# Editing a nanobody against lactoylglutathione lyase

Target, lactoylglutathione lyase from Eubacteriales: MAKITAIGHLGFNVKDMDETIKFYTKALGFKYGFTIEKDGKPWIEYYKACDNQFFEFFYGGSGDAPAAGQSYAHVCLEVDDMEAYVKQIEAAGYELDIRPKMGGDGNIQAWVVDPDGNRIELMQMSPTSKQRTC

Starting nanobody, numbered sequentially: QVQLQESGGGLVQAGGSLRLSCAVSGSIDGIYSVGWYRQAPGKQREFVASIFRYGYTTYRDSVKGRFTISRDNAKNTVYLQMNSLKPEDTAVYYCNALVVDADDPSRQNSYWGQGTQVTVSS

Computed backbone of the complex, before any changes:
């Protein structure tokens, strides 16, 4: 029977591609994937969060942050070592929106905001978290 | 609860300058972005500029190079310096804050000021 096998990518409209790439690579550790061109010019930049998991960044975003209360809220990126990851973000010159705290399911969460105002949850999952055990 | 109070609007001739202020008060710890929007009569409200907690700024293309958003953390005030003003900049300018809920970081709210009129005569 046919099935979904992965979330292939999340797409974002980006105002300043250089700032976005700096944030995602220097702070969050994303790696370059590839560029799709249109009319001989860069159109979409693909960056890997981890093996086989991509964000795609489109040029030409407005810079207007997502409004409160829209259906899309945030993306969550799972991290292996929250303390080390926070140090990496701060060493790159960025601040956390919400510093690490214990959630209700035993997971450690923290929050950052990208240059276009997209909120990103960082989560170190407990071995017993419901997301791991369901 | 976040309160925003804009000031600094007025009437100015084309080519002139104005500095708008947005004084932010209340429960400000969760603010991650403060921005300026504007609305001309008969038009939809449009994005002008924003500044994030870590200092990154972004601008609508039509104002980039003419407008500068900045922040004074000691005064909890965000400024919009508007230079080389044009008649098409005429609008009510609104300050907006995006705020994370203190108890539930997955929630956020948007707060708006009352607006300040900017009129640029030719």
């Amino acid at each position: 029977m046919a099935k979904i096998t992965a979330i292939g990518h999340l797409g974002f409209n980006v105002k300043d591609m250089d700032e976005t790439i700096k944030f995602y690579t220097k702070a969050l550790g994303f790696k370059y994937g590839f560029t799709i061109e249109k009319d001989g010019k860069p159109w979409i930049e693909y960056y890997k969060a981890c093996d086989n998991q991509f964000f795609e960044f489109f040029y030409g975003g407005s810079g207007d942050a997502p409004a409160a209360g829209q259906s899309y809220a945030h993306v969550c990126l799972e991290v292996d070592d929250m303390e080390a990851y926070v140090k990496q973000i701060e060493a790159a010159g960025y601040e956390l929106d919400i510093r690490p705290k214990m959630g209700g399911d035993g997971n450690i969460q923290a929050w950052v905001v990208d240059p276009d105002g997209n909120r990103i949850e960082l989560m170190q999952m407990s071995p017993t978290s419901k997301q791991r055990t369901c | 609860q976040v309160q925003l109070q804009e000031s600094g609007g007025g009437l100015v001739q084309a080519g002139g300058s104005l500095r708008l202020s947005c004084a932010v008060s209340g429960s400000i710890d969760g603010i991650y972005s403060v921005g300026w929007y504007r609305q001309a009569p008969g038009k939809q409200r449009e994005f002008v500029a924003s500044i994030f907690r870590y200092g990154y700024t972004t601008y609508r293309d039509s104002v980039k190079g003419r407008f500068t958003i900045s922040r004074d953390n000691a005064k909890n005030t965000v400024y919009l310096q508007m230079n080389s003003l044009k008649p098409e900049d005429t609008a009510v300018y609104y300050c907006n804050a995006l705020v994370v809920d203190a108890d539930d970081p997955s929630r956020q709210n948007s707060y708006w000021g009352q607006g300040t009129q900017v009129t640029v005569s030719s």

All structures and binding effects described here were predicted by computation; none was measured.

## Design 1: T58N

In the nanobody's CDR2, T58 rested against target G63. Replacing it with asparagine increased predicted affinity, and this design became the parent. N58 kept the G63 contact and added a hydrogen bond to the backbone of target P115. Its amide extends farther than threonine's hydroxyl, which probably let it bridge the two target loops.

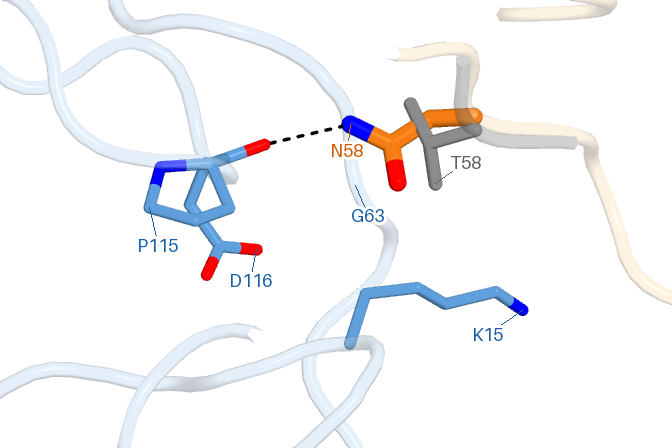
T58N near target K15, G63 and P115, with the old side chain in gray, the new one in orange and target residues in blue. Here and below, any dashes link polar atoms that lie close in one sampled model; the text goes by what most predictions agree on, which may be fewer bonds.

## Design 2: Y54F+L98K+S110D

Y54 in CDR2 lay against target Y94 and E95 and hydrogen-bonded to the V113 backbone. In CDR3, L98 grazed target A65 and P66, and S110 grazed A68.

The combination was computed to be favorable, and all three edits were carried forward. F54 retained only the Y94 contact, K98 settled against A65, and D110 packed on A68 and hydrogen-bonded to its backbone. A firmer hold on this alanine-rich target loop may have outweighed the lost tyrosine bond, though the design did not separate the three contributions.

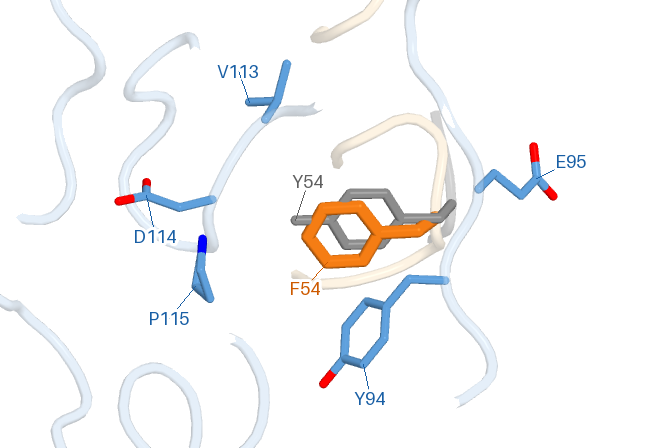
Y54F beside target Y94, E95 and V113.

## Design 3: Y32D+F52L

Y32 in CDR1 packed against target V113 and R119, while F52 in CDR2 covered target A65, V113, P115 and G117. Predicted affinity decreased sharply with the two rings replaced.

D32 formed a salt bridge with target R119 but also sat close to the like charge of D97, and L52 reached only P115. Lost aromatic packing and charge repulsion were both plausible causes.

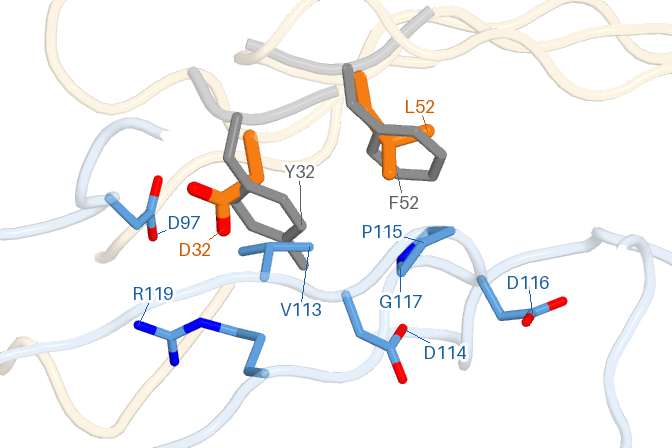
F52L and Y32D near target D97, V113, P115 and R119.

## Design 4: Y56F

The CDR2 residue Y56 touched target E19 and P115. Removing its hydroxyl left predicted affinity essentially unchanged, and the parent was kept. F56 lost E19 but stayed on P115, suggesting that the ring against proline mattered more than the hydroxyl.

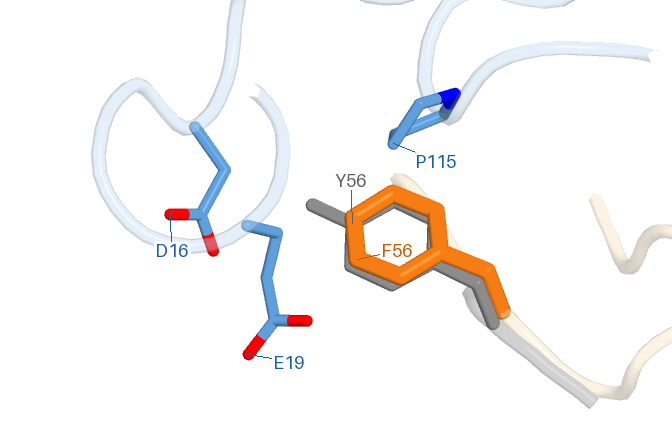
Y56F beside target D16, E19 and P115.

## Design 5: Y32P+R53N

Here the parent's Y32, on target V113 and R119, was changed along with R53, a CDR2 residue salt-bridged to target D97. The pair was computed to be unfavorable.

P32 made no persistent contact, and N53 only brushed target E95, L96 and D97. Either the missing ring or the missing charge pair could have explained the decrease, and proline may also have altered the shape of CDR1.

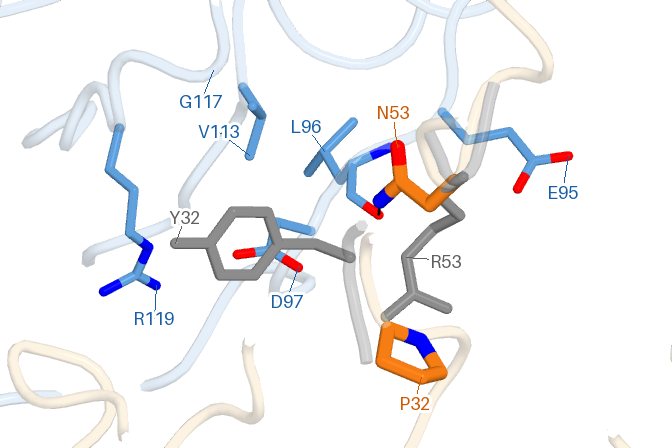
R53N and Y32P near target D97, V113 and R119.

## Design 6: Y32Q+D110M

These edits replaced the nanobody's ring on target V113 and R119 and the carboxylate bonded to the target's A68 backbone. A large decrease in predicted affinity followed.

Q32 hydrogen-bonded to target D97 instead of covering the tyrosine's patch. M110 packed against target A67 and A68 without the backbone bond. The new contacts were apparently poor substitutes for the old ones.

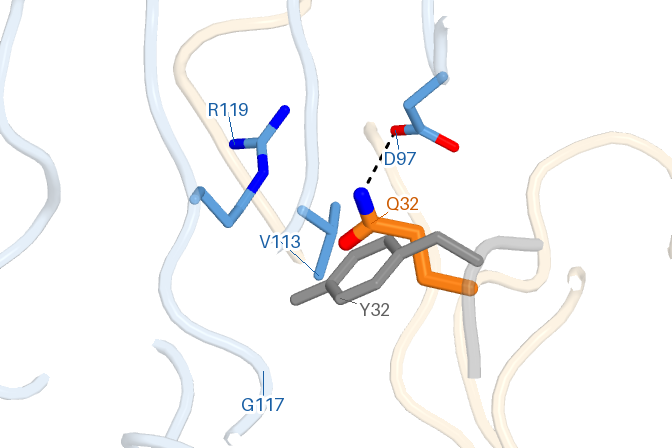
Y32Q near target D97, V113 and R119.

## Design 7: Y32A+R107S

Y32 was cut back to alanine, together with an edit at R107 in CDR3, which only skimmed target R119. The design was computed to be strongly unfavorable.

A32 left target V113 and R119 and barely reached D97, while S107 remained as peripheral as the arginine. Every design lacking Y32 had now scored below the parent, which pointed to a need for its ring, although each had carried a second edit.

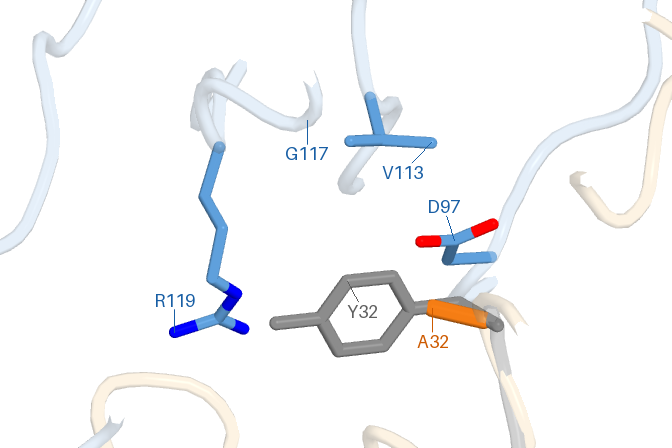
Y32A near target D97, V113 and R119.

## Design 8: D110N

The nanobody's D110, packed on target A68 and bonded to its backbone, was exchanged for an amide of almost the same size. Predicted affinity decreased steeply.

N110 lost the hydrogen bond and barely met target A67 and A68. This single edit showed that the aspartate mattered in its own right. A carboxylate is a stronger acceptor for a backbone NH than a neutral amide, an explanation that also fitted the earlier methionine and the starting serine's loose contact.

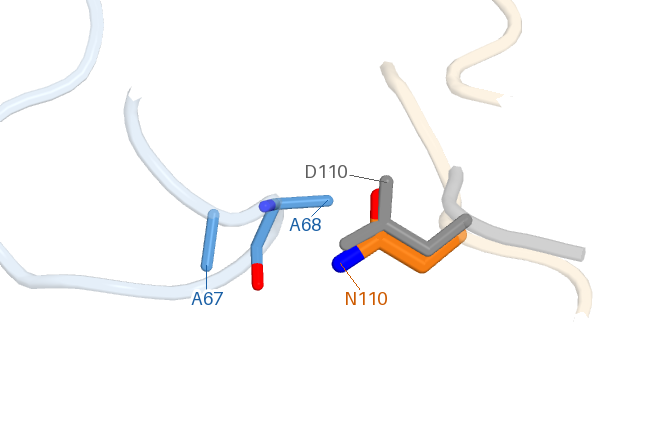
D110N beside target A67 and A68.

## Design 9: Y56N+N58Y

This design swapped two CDR2 side chains. Y56 had touched target E19 and P115, and N58 had touched target K15 and G63 while bonding to the P115 backbone. The swap proved highly unfavorable in the calculation.

Both new residues hydrogen-bonded to the target's P115 backbone, and Y58 packed on K15, G63 and P115, so the local contacts did not readily explain the result. The loss of the ring at 56 may have contributed, as may a shift in CDR3, where P105 left target I98 and K101.

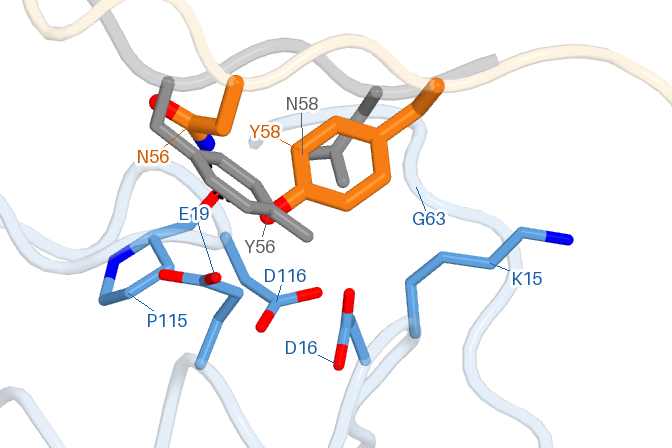
N58Y and Y56N near target K15, E19, G63 and P115.

## Design 10: K98Y+S106Y+Q108M

In the parent's CDR3, K98 lay on target A65, S106 on W111 and Q108 on A68. With all three replaced, predicted affinity decreased greatly.

The complex could not be modelled reliably, so no new contacts could be assigned. The two tyrosines may have crowded the loop, but that remained conjecture.

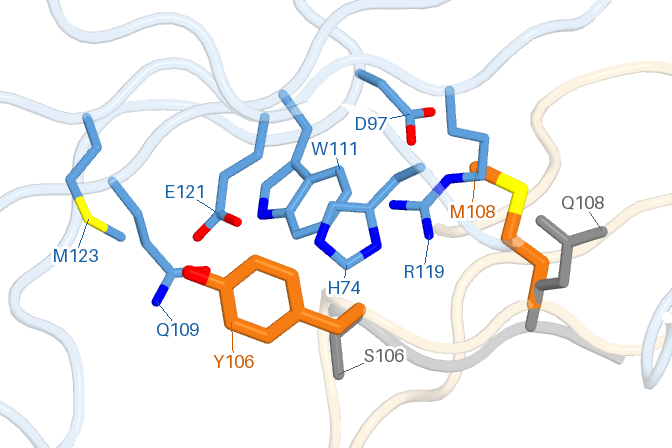
S106Y and Q108M near target W111 and R119, with the variant laid onto the parent's pose.

## Design 11: K98N

The nanobody's K98, resting on target A65, was changed alone to asparagine. This was computed to be very unfavorable, and again no trustworthy binding arrangement emerged.

Leucine had been tolerated here at the start, so positive charge was unlikely to be the whole explanation. Leucine and lysine both offer an aliphatic stretch that asparagine lacks, which may have supported CDR3 beside the target loop.

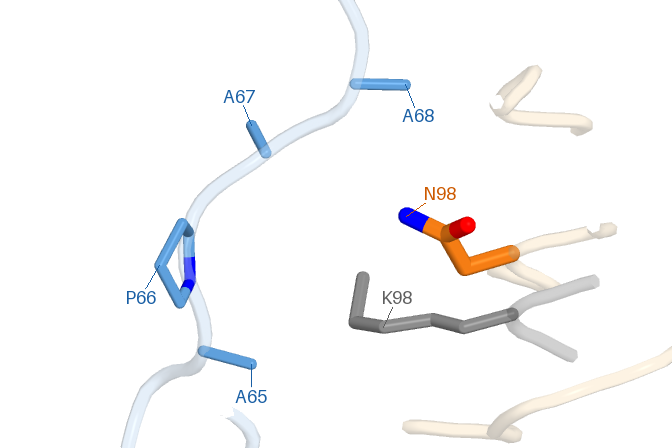
K98N beside target A65, P66, A67 and A68.

## Design 12: V100E+P105W+S106L

Within CDR3, V100 touched target I98 and S106 touched target W111. P105 packed on target I98, K101 and W111, and its backbone bonded to R119. The three edits together decreased predicted affinity by a wide margin.

E100 moved to target R119, W105 spread over K101, Q109, W111 and E121, and L106 stayed on W111. Despite this broader coverage, none of the three touched I98. Losing that hydrophobic contact, or the stiffness proline gives a loop, could have been responsible.

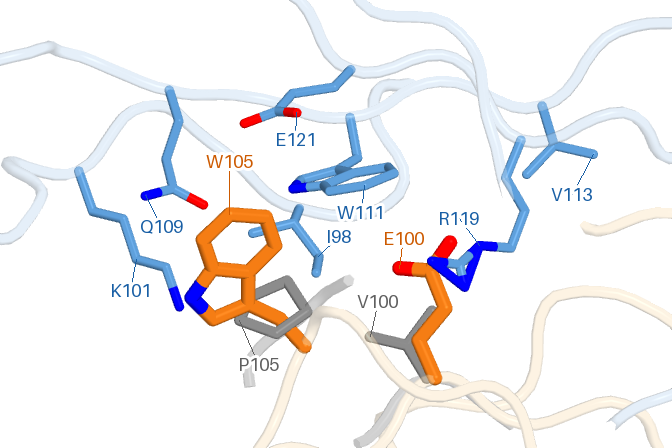
P105W and V100E near target I98, K101, W111 and R119.

## Design 13: Y56H+N109Y

Y56, on target E19 and P115, became histidine, and N109 in CDR3, at the fringe of target A68, became tyrosine. Predicted affinity increased, making this the new parent.

H56 preserved both contacts, and Y109 remained marginal. Nearby, the nanobody's F54 gained target D114 and P115, and R53 gained E95. The smaller ring at 56 perhaps let CDR2 sit closer, but an indirect effect of Y109 could not be excluded.

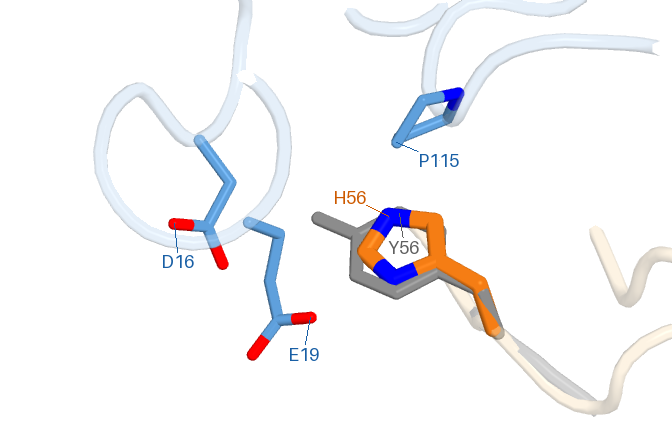
Y56H beside target D16, E19 and P115.

## Design 14: A102L+Q108T

In this parent's CDR3, the A102 backbone bonded to target K101, while Q108 packed on target A68 and R119 and hydrogen-bonded to the latter. The edits were computed to be roughly neutral and were not adopted.

L102 kept the backbone bond, which needs no particular side chain. T108 retained only the packing on R119, so the glutamine's other contacts appeared dispensable.

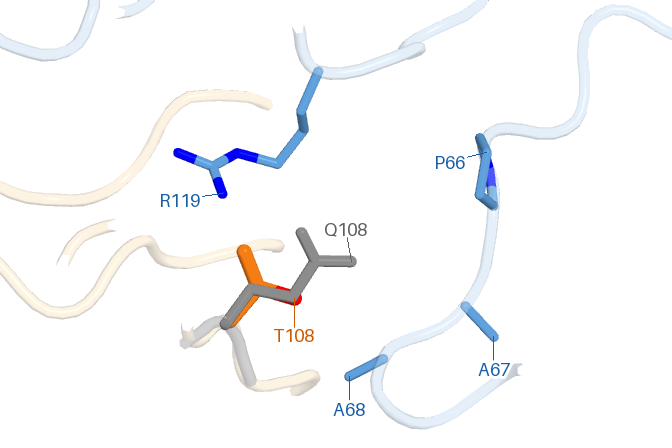
Q108T near target A68 and R119.

## Design 15: S33I+Q108T

S33 in CDR1 had no lasting target contact. It was replaced along with Q108, which touched target A68 and bonded to R119. This pairing was computed to be favorable, and both edits were kept.

I33 lightly touched target A65 and G117, and T108 again packed on R119. In CDR2, H56 gained a bond to the target's P115 backbone, and F54 traded target Y94 and D114 for E95 and L96. Because Q108T had brought no gain alongside A102L, isoleucine was the likelier contributor, possibly by repositioning CDR2, but neither edit was tested alone.

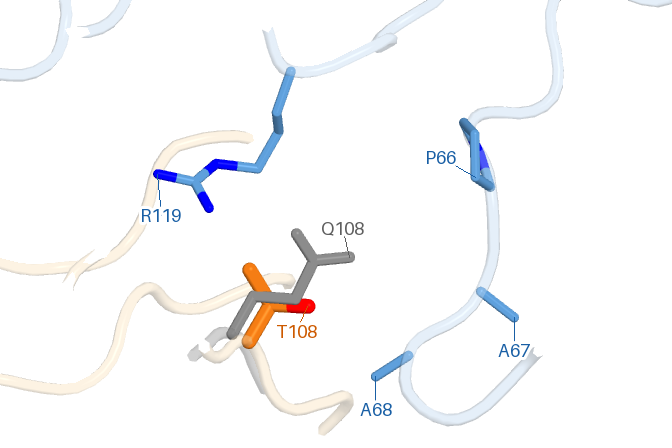
Q108T beside target P66, A67, A68 and R119.

## The resulting nanobody

Design 15 was the best overall, carrying S33I+Y54F+Y56H+T58N+L98K+Q108T+N109Y+S110D. Its predicted affinity was far above that of the start, and its interface was modelled with confidence.

Final sequence: QVQLQESGGGLVQAGGSLRLSCAVSGSIDGIYIVGWYRQAPGKQREFVASIFRFGHTNYRDSVKGRFTISRDNAKNTVYLQMNSLKPEDTAVYYCNAKVVDADDPSRTYDYWGQGTQVTVSS

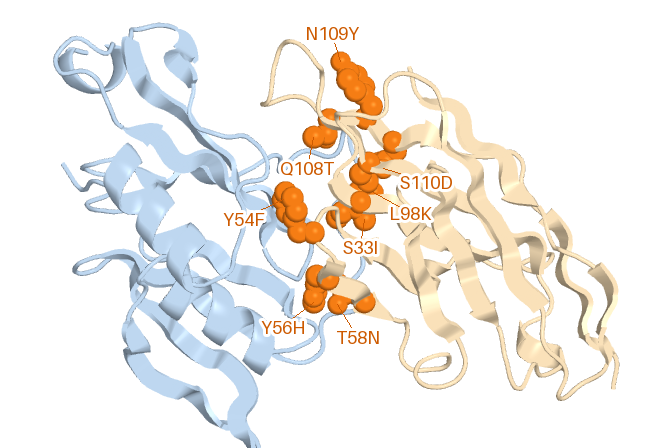
The final complex, with the target in pale blue, the nanobody in pale orange and side chains that differ from the start as orange spheres.

## What this target wants from a binder

The predictions favored aromatic cover over target V113, P115, G117 and R119, supplied by the nanobody's Y32 and F52, with another ring at 56 against P115. They also favored polar groups matched to exposed target backbone: N58 at G63 and P115, and D110 at A68. These two positions had the support of single edits, as did K98, where a side chain with aliphatic length seemed to suit the site beside target A65.

The best model also retained the nanobody's R53 paired with target D97, and P105 and S106 on target W111. Its framework, never edited, placed Y37 and F47 on target D64, and D61 in a salt bridge with target K15.

The predictions argued against asparagine at nanobody positions 98 and 110. Less directly, through combined edits, they argued against removing the rings at 32 and 52, placing an acid near target D97, or adding bulk at 105 and 106. Additional contacts alone were no guarantee of higher predicted affinity.